# Fitting an antibody to the acidic face of an acyl carrier protein

Carboxylates are comfortable in water, and a binder that covers them must replace the interactions it takes away. That is the problem posed by this acyl carrier protein from Flavobacteriaceae, where acidic side chains lie among hydrophobic ones on helices and loops.

Target sequence: MKEQLIAIVKEALELENENVSLTDHLSSYESWDSLGRLSLMALIDESFDIQLSDEEFNSFETIEDLHKALVAKKQ

Starting antibody Fv: VH: QVQLQQSGTELVMPGASVKMSCKASGYLFTLTTMHWVKQRPGQGLEWIGSIKPRNGATSHNEKFKGKATLTVDESSSTAYMQLSSLTSEDSAVYFCSRMTFRYRSLAYWGQGTSVTVSS VL: DIVLTQSPAILSVSPGERVSFSCRASQNVGKGLHWYQQRTNESPRLIIKYASILQSGIPSRFSGSGSGTDFTLSINSVESEDIADYYCQQSFTTLLTFGGGTKLELK

Folding the sequences together gives this model.
């Protein structure tokens, strides 16, 4: 799950040629805007079949926060 | 880093078929569509079609329906295009290109596969 | 199909000059219009995405503008490495189309 999530974040935020780690803050990326968030939500749904609420999604500071939430939703 | 590595040059006879490959690396292959583009010598770019790796769904330029068949092998992260009933009009360089999810642009390109149909 | 018409077919300029490329769509494509550079014997290279966004790694002398049906690519001071063919391409629909291209050459 971790490797797939990093790949999804890179695609949604157009960071394919950059180092991305779970401890990175999402707000540190210029591409972390409303389109970036929508893209990330869509790719998570498509890849993991998980629908995050706007409230949940807005609560995440790091990619690790997002990973923990996805793990919890998969039981 | 994203890379698209295409198969090598093809010299083929009229009426034959050819199957070329585009191996993807540096991204999750199933995230976005793979596109194929034709360029005849000294001419412009012509979109052939696209394929979704996740479910195999395709879209084609009407000109290439029946000419080009698009497939993927998800396990090897490889897209394929087969051209059938080759004529001299099919002599060209064929590119694969990956569309990005965010802006739907063709940001990443293979190096091209040259096809020469003899006679 | 959405037809993209590029003009002129050939642009001949001196180094340091400003140059503009035109792309006109047969119907509204919003901002789903992108620009590519192709040097001789190379693959195409994305330079402007979504009408006006500069692709990472592309020099800031390149810019794009427009929406709907009329689009412009500009180079504010042409350099010799900019000698190439330039194509517009729309992804507003799932059936992609390219313009016919404009060749940039130096005098």
């Amino acid at each position: 799950m971790k490797e797939q999530l990093i790949a999804i974040v890179k695609e949604a935020l157009e960071l394919e040629n950059e180092n991305v780690s779970l401890t990175d803050h999402l707000s540190s990326y210029e591409s972390w805007d409303s389109l970036g968030r929508l893209s990330l939500m869509a790719l998570i749904d498509e890849s993991f079949d998980i629908q995050l609420s706007d409230e949940e999604f807005n609560s995440f500071e790091t990619i690790e926060d997002l990973h923990k939430a996805l793990v919890a939703k998969k039981q | 880093q994203v890379q698209l590595q295409q198969s090598g040059t093809e010299l083929v006879m009229p009426g034959a078929s050819v199957k070329m490959s585009c191996k993807a690396s540096g991204y999750l292959f199933t995230l976005t569509t793979m596109h194929w583009v034709k360029q005849r010598p000294g001419q412009g770019l012509e979109w052939i079609g696209s394929i979704k790796p996740r479910n195999g769904a395709t879209s084609h330029n009407e000109k290439f329906k029946g000419k080009a068949t698009l497939t993927v092998d998800e396990s090897s992260s490889t897209a394929y295009m087969q051209l059938s009933s080759l004529t001299s009009e099919d002599s060209a360089v064929y590119f694969c290109s990956r569309m990005t999810f965010r802006y739907r642009s063709l940001a990443y390109w293979g190096q091209g596969t040259s096809v020469t149909v003899s006679s | 199909d959405i037809v993209l018409t590029q003009s002129p077919a050939i642009l001949s300029v001196s180094p340091g000059e400003r140059v503009s490329f035109s792309c006109r769509a047969s119907q509204n494509v919003g901002k789903g219009l992108h620009w590519y550079q192709q040097r001789t014997n190379e693959s195409p290279r994305l330079i402007i995405k979504y009408a006006s966004i500069l692709q990472s790694g592309i020099p800031s002398r390149f810019s794009g503008s427009g929406s709907g049906t009329d689009f412009t690519l500009s180079i504010n001071s042409v350099e010799s490495e900019d000698i190439a063919d330039y194509y517009c391409q729309q992804s507003f629909t799932t059936l992609l189309t390219f313009g016919g291209g404009t060749k940039l050459e130096l005098k």

Every structure and binding outcome here comes from computation, not measurement. Antibody residues are marked HC (heavy chain) or LC (light chain), and unmarked residues belong to the target. Numbering runs sequentially along each chain.

## The contacts around Glu11, Glu14 and Glu16

The first trial combines HC L28I and HC R98M. In CDR-H1, HC Leu28 rests against Ala7, while HC Arg98 in CDR-H3 forms salt bridges with Glu11 and Glu16. Given these changes, binding is expected to be greatly diminished. No reliable pose emerges. Removing a positive charge between two carboxylates is the likelier cause, though the changes are not tested separately.

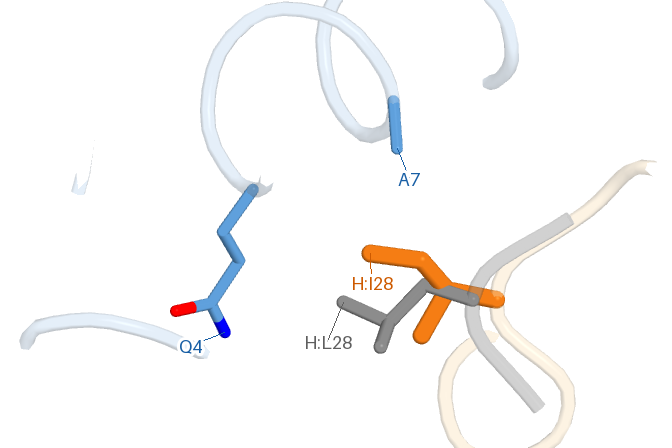
HC L28I beside Gln4 and Ala7, with the old side chain gray, the new one orange and target residues blue. Throughout, dashed lines are the polar contacts of just the one model drawn; a bond that most other predictions lack is treated as absent in the text.

Next come HC R98S, at that same bridging arginine, and LC K49R, at a framework lysine paired with Glu14. This sequence is predicted to bind far more loosely, and it cannot be placed with confidence. Since the LC change keeps its charge, suspicion again falls on losing HC Arg98.

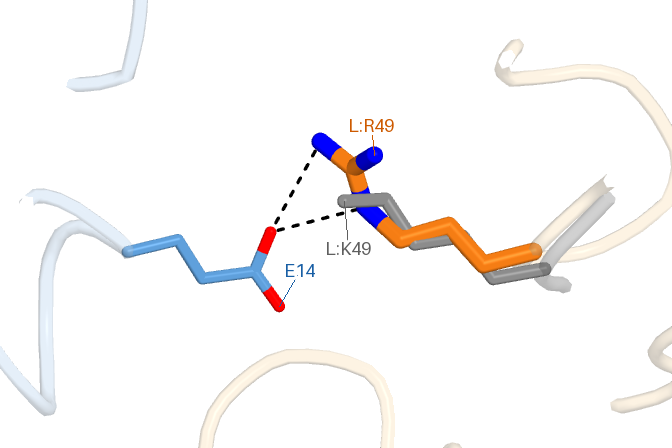
LC K49R beside the target's Glu14.

HC Y103D and HC Y108P replace two CDR-H3 tyrosines. The first lies against Glu14 and Leu35, and the second hydrogen-bonds to Glu16. Relative to the current lead, still the starting design, they make a much poorer predicted binder with no dependable pose. Aspartate may repel Glu14, while proline removes the hydroxyl and could distort the loop.

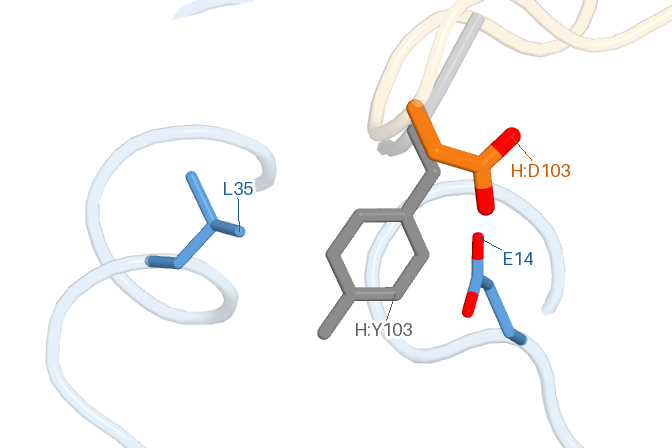
HC Y103D with Glu14 and Leu35.

## Around Asp33 and the neighboring helices

Another trial pairs HC R102K with HC Y103L, at the tyrosine covering Glu14 and Leu35. HC Arg102, in CDR-H3, forms a salt bridge with Asp33, hydrogen-bonds to the Ser31 backbone, and touches Glu14, Ser31 and Leu35. The modelled effect on binding is about neutral, so neither change is kept. Lysine preserves both polar links and reaches Gly36 and Ser39. Leucine loses Leu35 but makes a backbone hydrogen bond to Glu14, which also gains a bond from HC Thr100. Gains and losses may cancel.

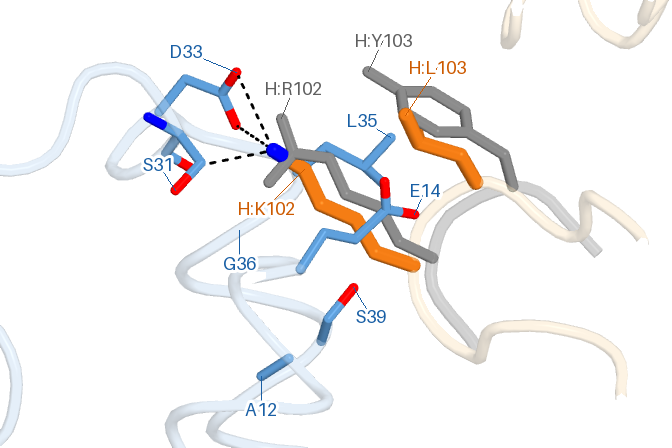
HC R102K and HC Y103L near Glu14, Ser31, Asp33 and Leu35.

HC L31M changes a CDR-H1 leucine that sits on Ile8 and Glu11, and HC T100R changes a CDR-H3 threonine that only grazes Glu11 and Glu14. With both, the model expects much weaker binding. No convincing pose is available to explain why, but the longer side chains may not fit, even with acids nearby to attract the arginine.

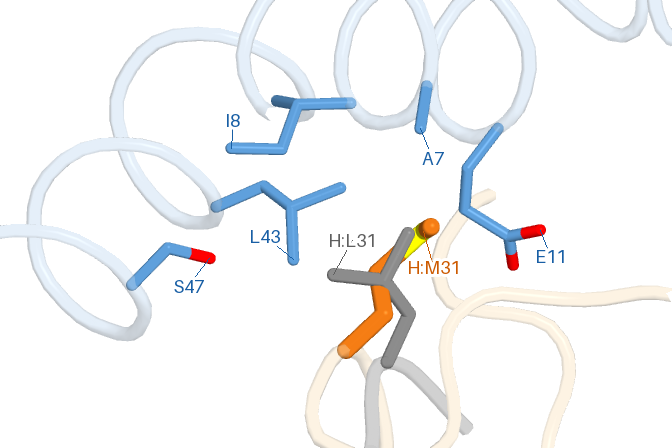
HC L31M among Ala7, Ile8, Glu11, Leu43 and Ser47.

HC R102K is then tried alone, replacing the arginine that holds Asp33 and the Ser31 backbone. The resulting sequence is predicted to bind more tightly and becomes the current lead. Lysine keeps both links and adds contact with Gly36, and HC Thr100 again bonds to Glu14. A compact charged tip may suit this spot better than a broad guanidinium. The comparison also suggests that HC Y103L offset this benefit earlier.

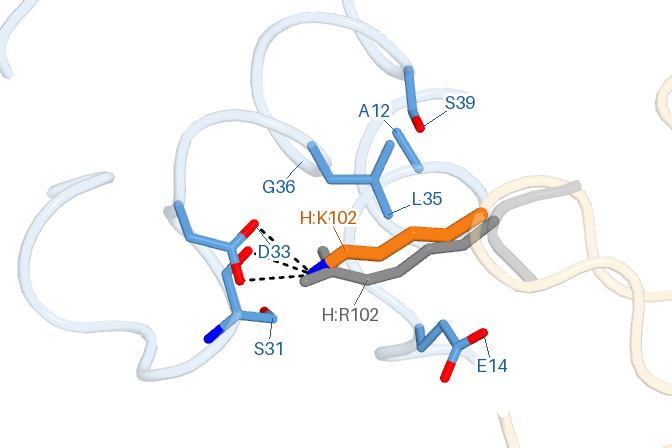
HC R102K near Ser31, Asp33, Leu35 and Gly36.

## CDR-H3 at Ser39, Leu43 and Glu16

HC F101Y and HC A107K follow. HC Phe101 nestles against Glu11, Ser39, Ala42 and Leu43, with a backbone hydrogen bond to Glu11, while HC Ala107 has no lasting contact. Relative to the current lead, the pair makes a better predicted binder, and both changes carry forward. Tyrosine adds a hydrogen bond to Glu46, and HC Lys107 takes over the Glu16 salt bridge from HC Arg98. Glu14 loses its contacts with HC Thr100 and HC Lys102. Either new polar link could account for the gain.

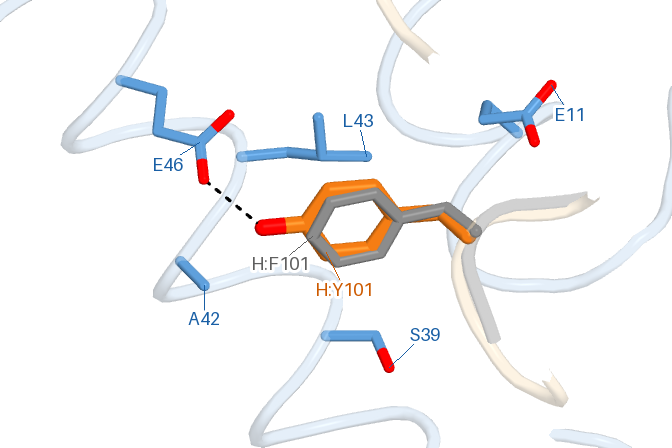
HC F101Y with Glu11, Ser39, Ala42, Leu43 and Glu46.

HC Y101V replaces that tyrosine, and HC K102R returns arginine to the position facing Asp33. The computed effect on binding is strongly detrimental. Valine keeps Glu11, Ser39 and Leu43 but loses Ala42 and Glu46, the latter now pairing with HC Lys52. Arginine resumes its old contacts. Undoing the lysine probably costs something, and a short, branched valine may fill the space less well than a flat ring.

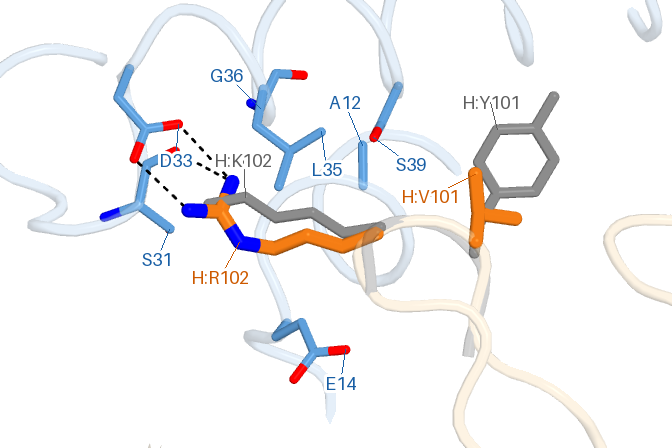
HC K102R and HC Y101V near Glu14, Asp33, Leu35 and Ser39.

HC Y101H puts histidine in place of the tyrosine bonded to Glu46, alongside HC R104K at a position with no stable target contact. Given these changes, the model expects improved binding, and this design becomes the current lead. Histidine touches Glu11, Ser39 and Leu43, keeps the backbone bond to Glu11 and adds a hydrogen bond to Ser39. Reaching Ala42 and Glu46 therefore seems dispensable. The small polar ring is a plausible cause, but HC Lys104, though still off the interface, may contribute indirectly.

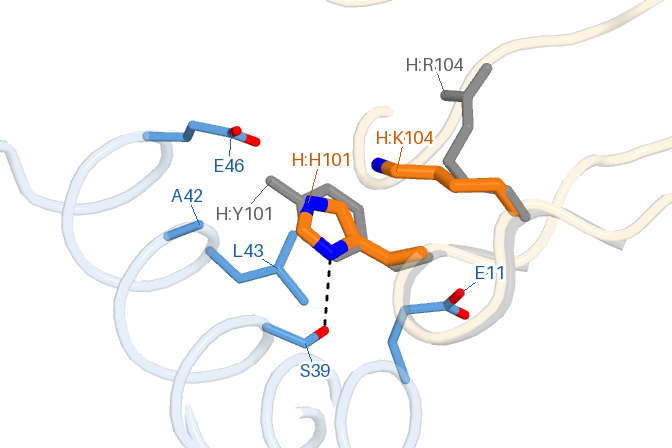
HC Y101H and HC R104K with Glu11, Ser39, Leu43 and Glu46.

## The margins in CDR-H3 and CDR-L1

HC S105T in CDR-H3 and LC V29I in CDR-L1 alter residues that have no steady hold on the target. The sequence containing both is predicted to bind about as tightly as the current lead, which stays in place. Neither new side chain finds a partner.

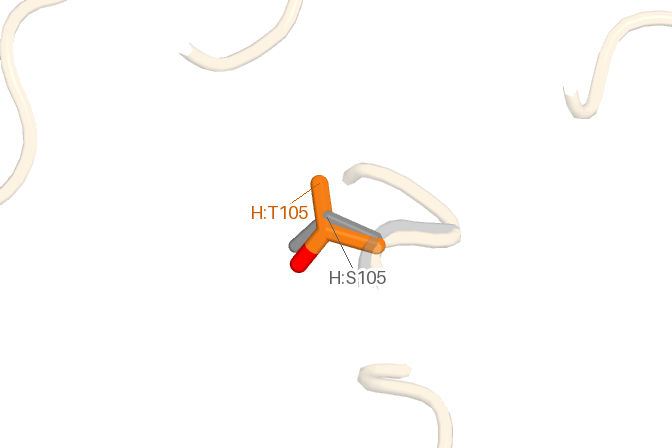
HC S105T, with no target residue close enough to draw.

LC V29I alone revisits that noncontacting valine. It yields a roughly equivalent binder in the model and is not kept. Isoleucine also stays clear of the target, so its extra carbon presumably adds little.

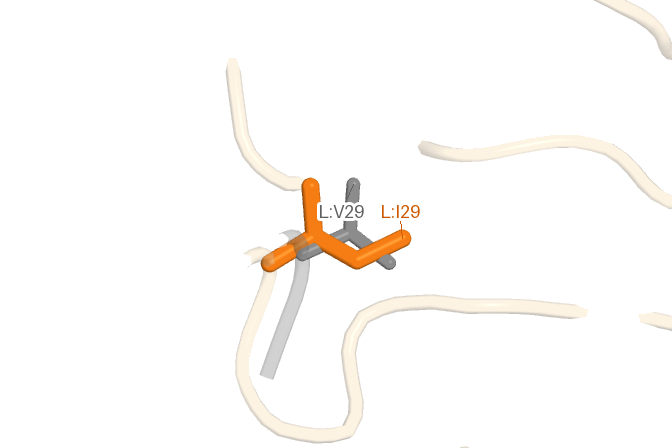
LC V29I, with no target residue near enough to show.

HC S105T alone does the same for the noncontacting serine. Its predicted effect is essentially neutral, and it too is set aside. Threonine gains no contact, and the paired result evidently hides no tradeoff.

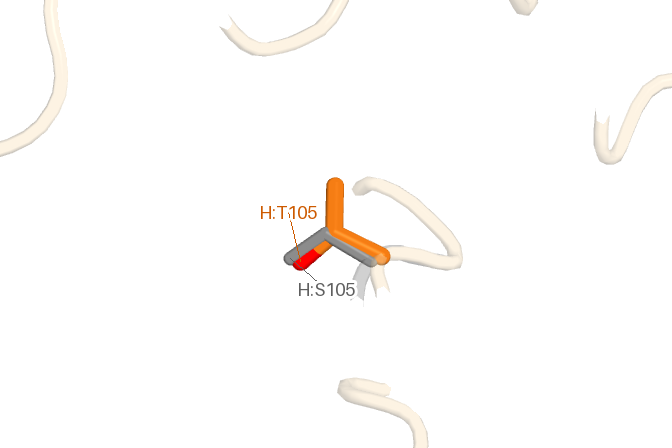
HC S105T, with no target residue within drawing range.

## CDR-H3 and CDR-H1 along the Glu11 helix

HC R98W replaces the arginine paired with Glu11, and HC H101R replaces the histidine bonded to Ser39. With these changes, expected binding falls sharply, and no trustworthy pose remains. Tryptophan cannot supply the salt bridge, and arginine may fit poorly where rings have sat. Either could be responsible.

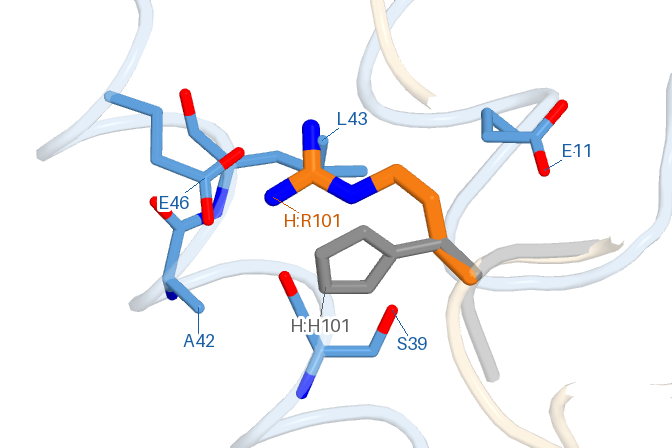
HC H101R laid onto the current lead's pose, near Glu11, Ser39, Leu43 and Glu46.

HC T33S trims a CDR-H1 threonine that makes no persistent contact. This sequence binds with about unchanged predicted tightness, leaving the current lead in place. Serine makes no contact either, so the missing methyl seems unimportant.

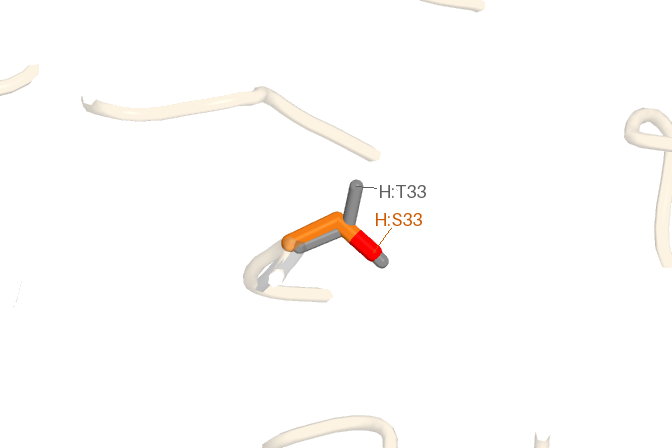
HC T33S, with no target residue close enough to appear.

HC L31F enlarges the leucine now resting on Ala7, Ile8 and Glu11, while HC K107I replaces the lysine paired with Glu16. Relative to the current lead, they make a far poorer predicted binder. Phenylalanine shifts to Leu43, Glu46 and Ser47. Isoleucine scarcely reaches Glu16, and HC Tyr108 stops packing there. New links form from HC Lys52 and HC Arg54 to Glu46, and from HC Thr100 to Glu14, but apparently cannot offset the lost salt bridge, the displaced packing or both.

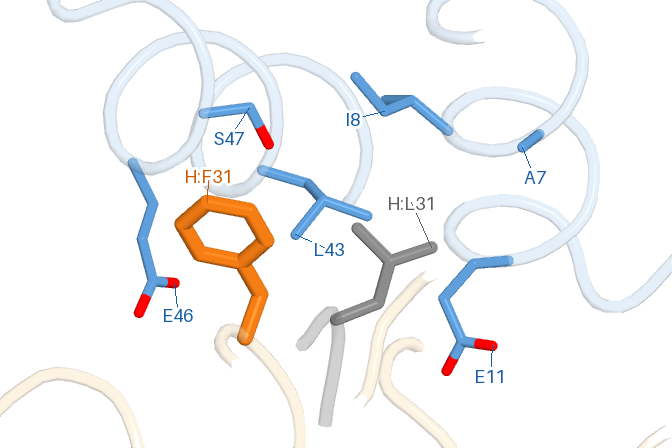
HC L31F among Ala7, Ile8, Glu11, Leu43, Glu46 and Ser47.

## The whole interface

The best design overall carries HC F101H, HC R102K, HC R104K and HC A107K. It is predicted to bind far better than the start, with a confidently modelled interface.

Final sequences: VH: QVQLQQSGTELVMPGASVKMSCKASGYLFTLTTMHWVKQRPGQGLEWIGSIKPRNGATSHNEKFKGKATLTVDESSSTAYMQLSSLTSEDSAVYFCSRMTHKYKSLKYWGQGTSVTVSS VL: DIVLTQSPAILSVSPGERVSFSCRASQNVGKGLHWYQQRTNESPRLIIKYASILQSGIPSRFSGSGSGTDFTLSINSVESEDIADYYCQQSFTTLLTFGGGTKLELK

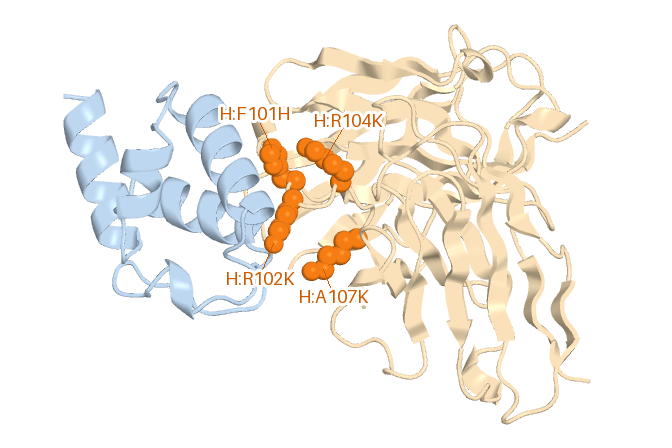
The final complex, with the target pale blue, the antibody pale orange and the changed side chains as orange spheres.

The predictions favor positive charges placed against particular acids: HC Arg98 at Glu11, HC Lys102 at Asp33, HC Lys107 at Glu16 and LC Lys49 at Glu14. Only the gain from lysine over arginine at HC 102 is isolated by a single change. Between the charges, they favor a flat ring that can hydrogen-bond at HC 101, leucine at HC 31 against Ala7 and Ile8, and tyrosines at HC 103 and HC 108 to cover Leu35 and bond to Glu16.

The cautions all come from paired changes. They argue against removing the charge at HC 98 or HC 107, giving up the ring at HC 101, putting an acid at HC 103 or proline at HC 108, and lengthening HC 31 or HC 100. Even on this acidic surface, a positive charge appears to help only where its side chain fits.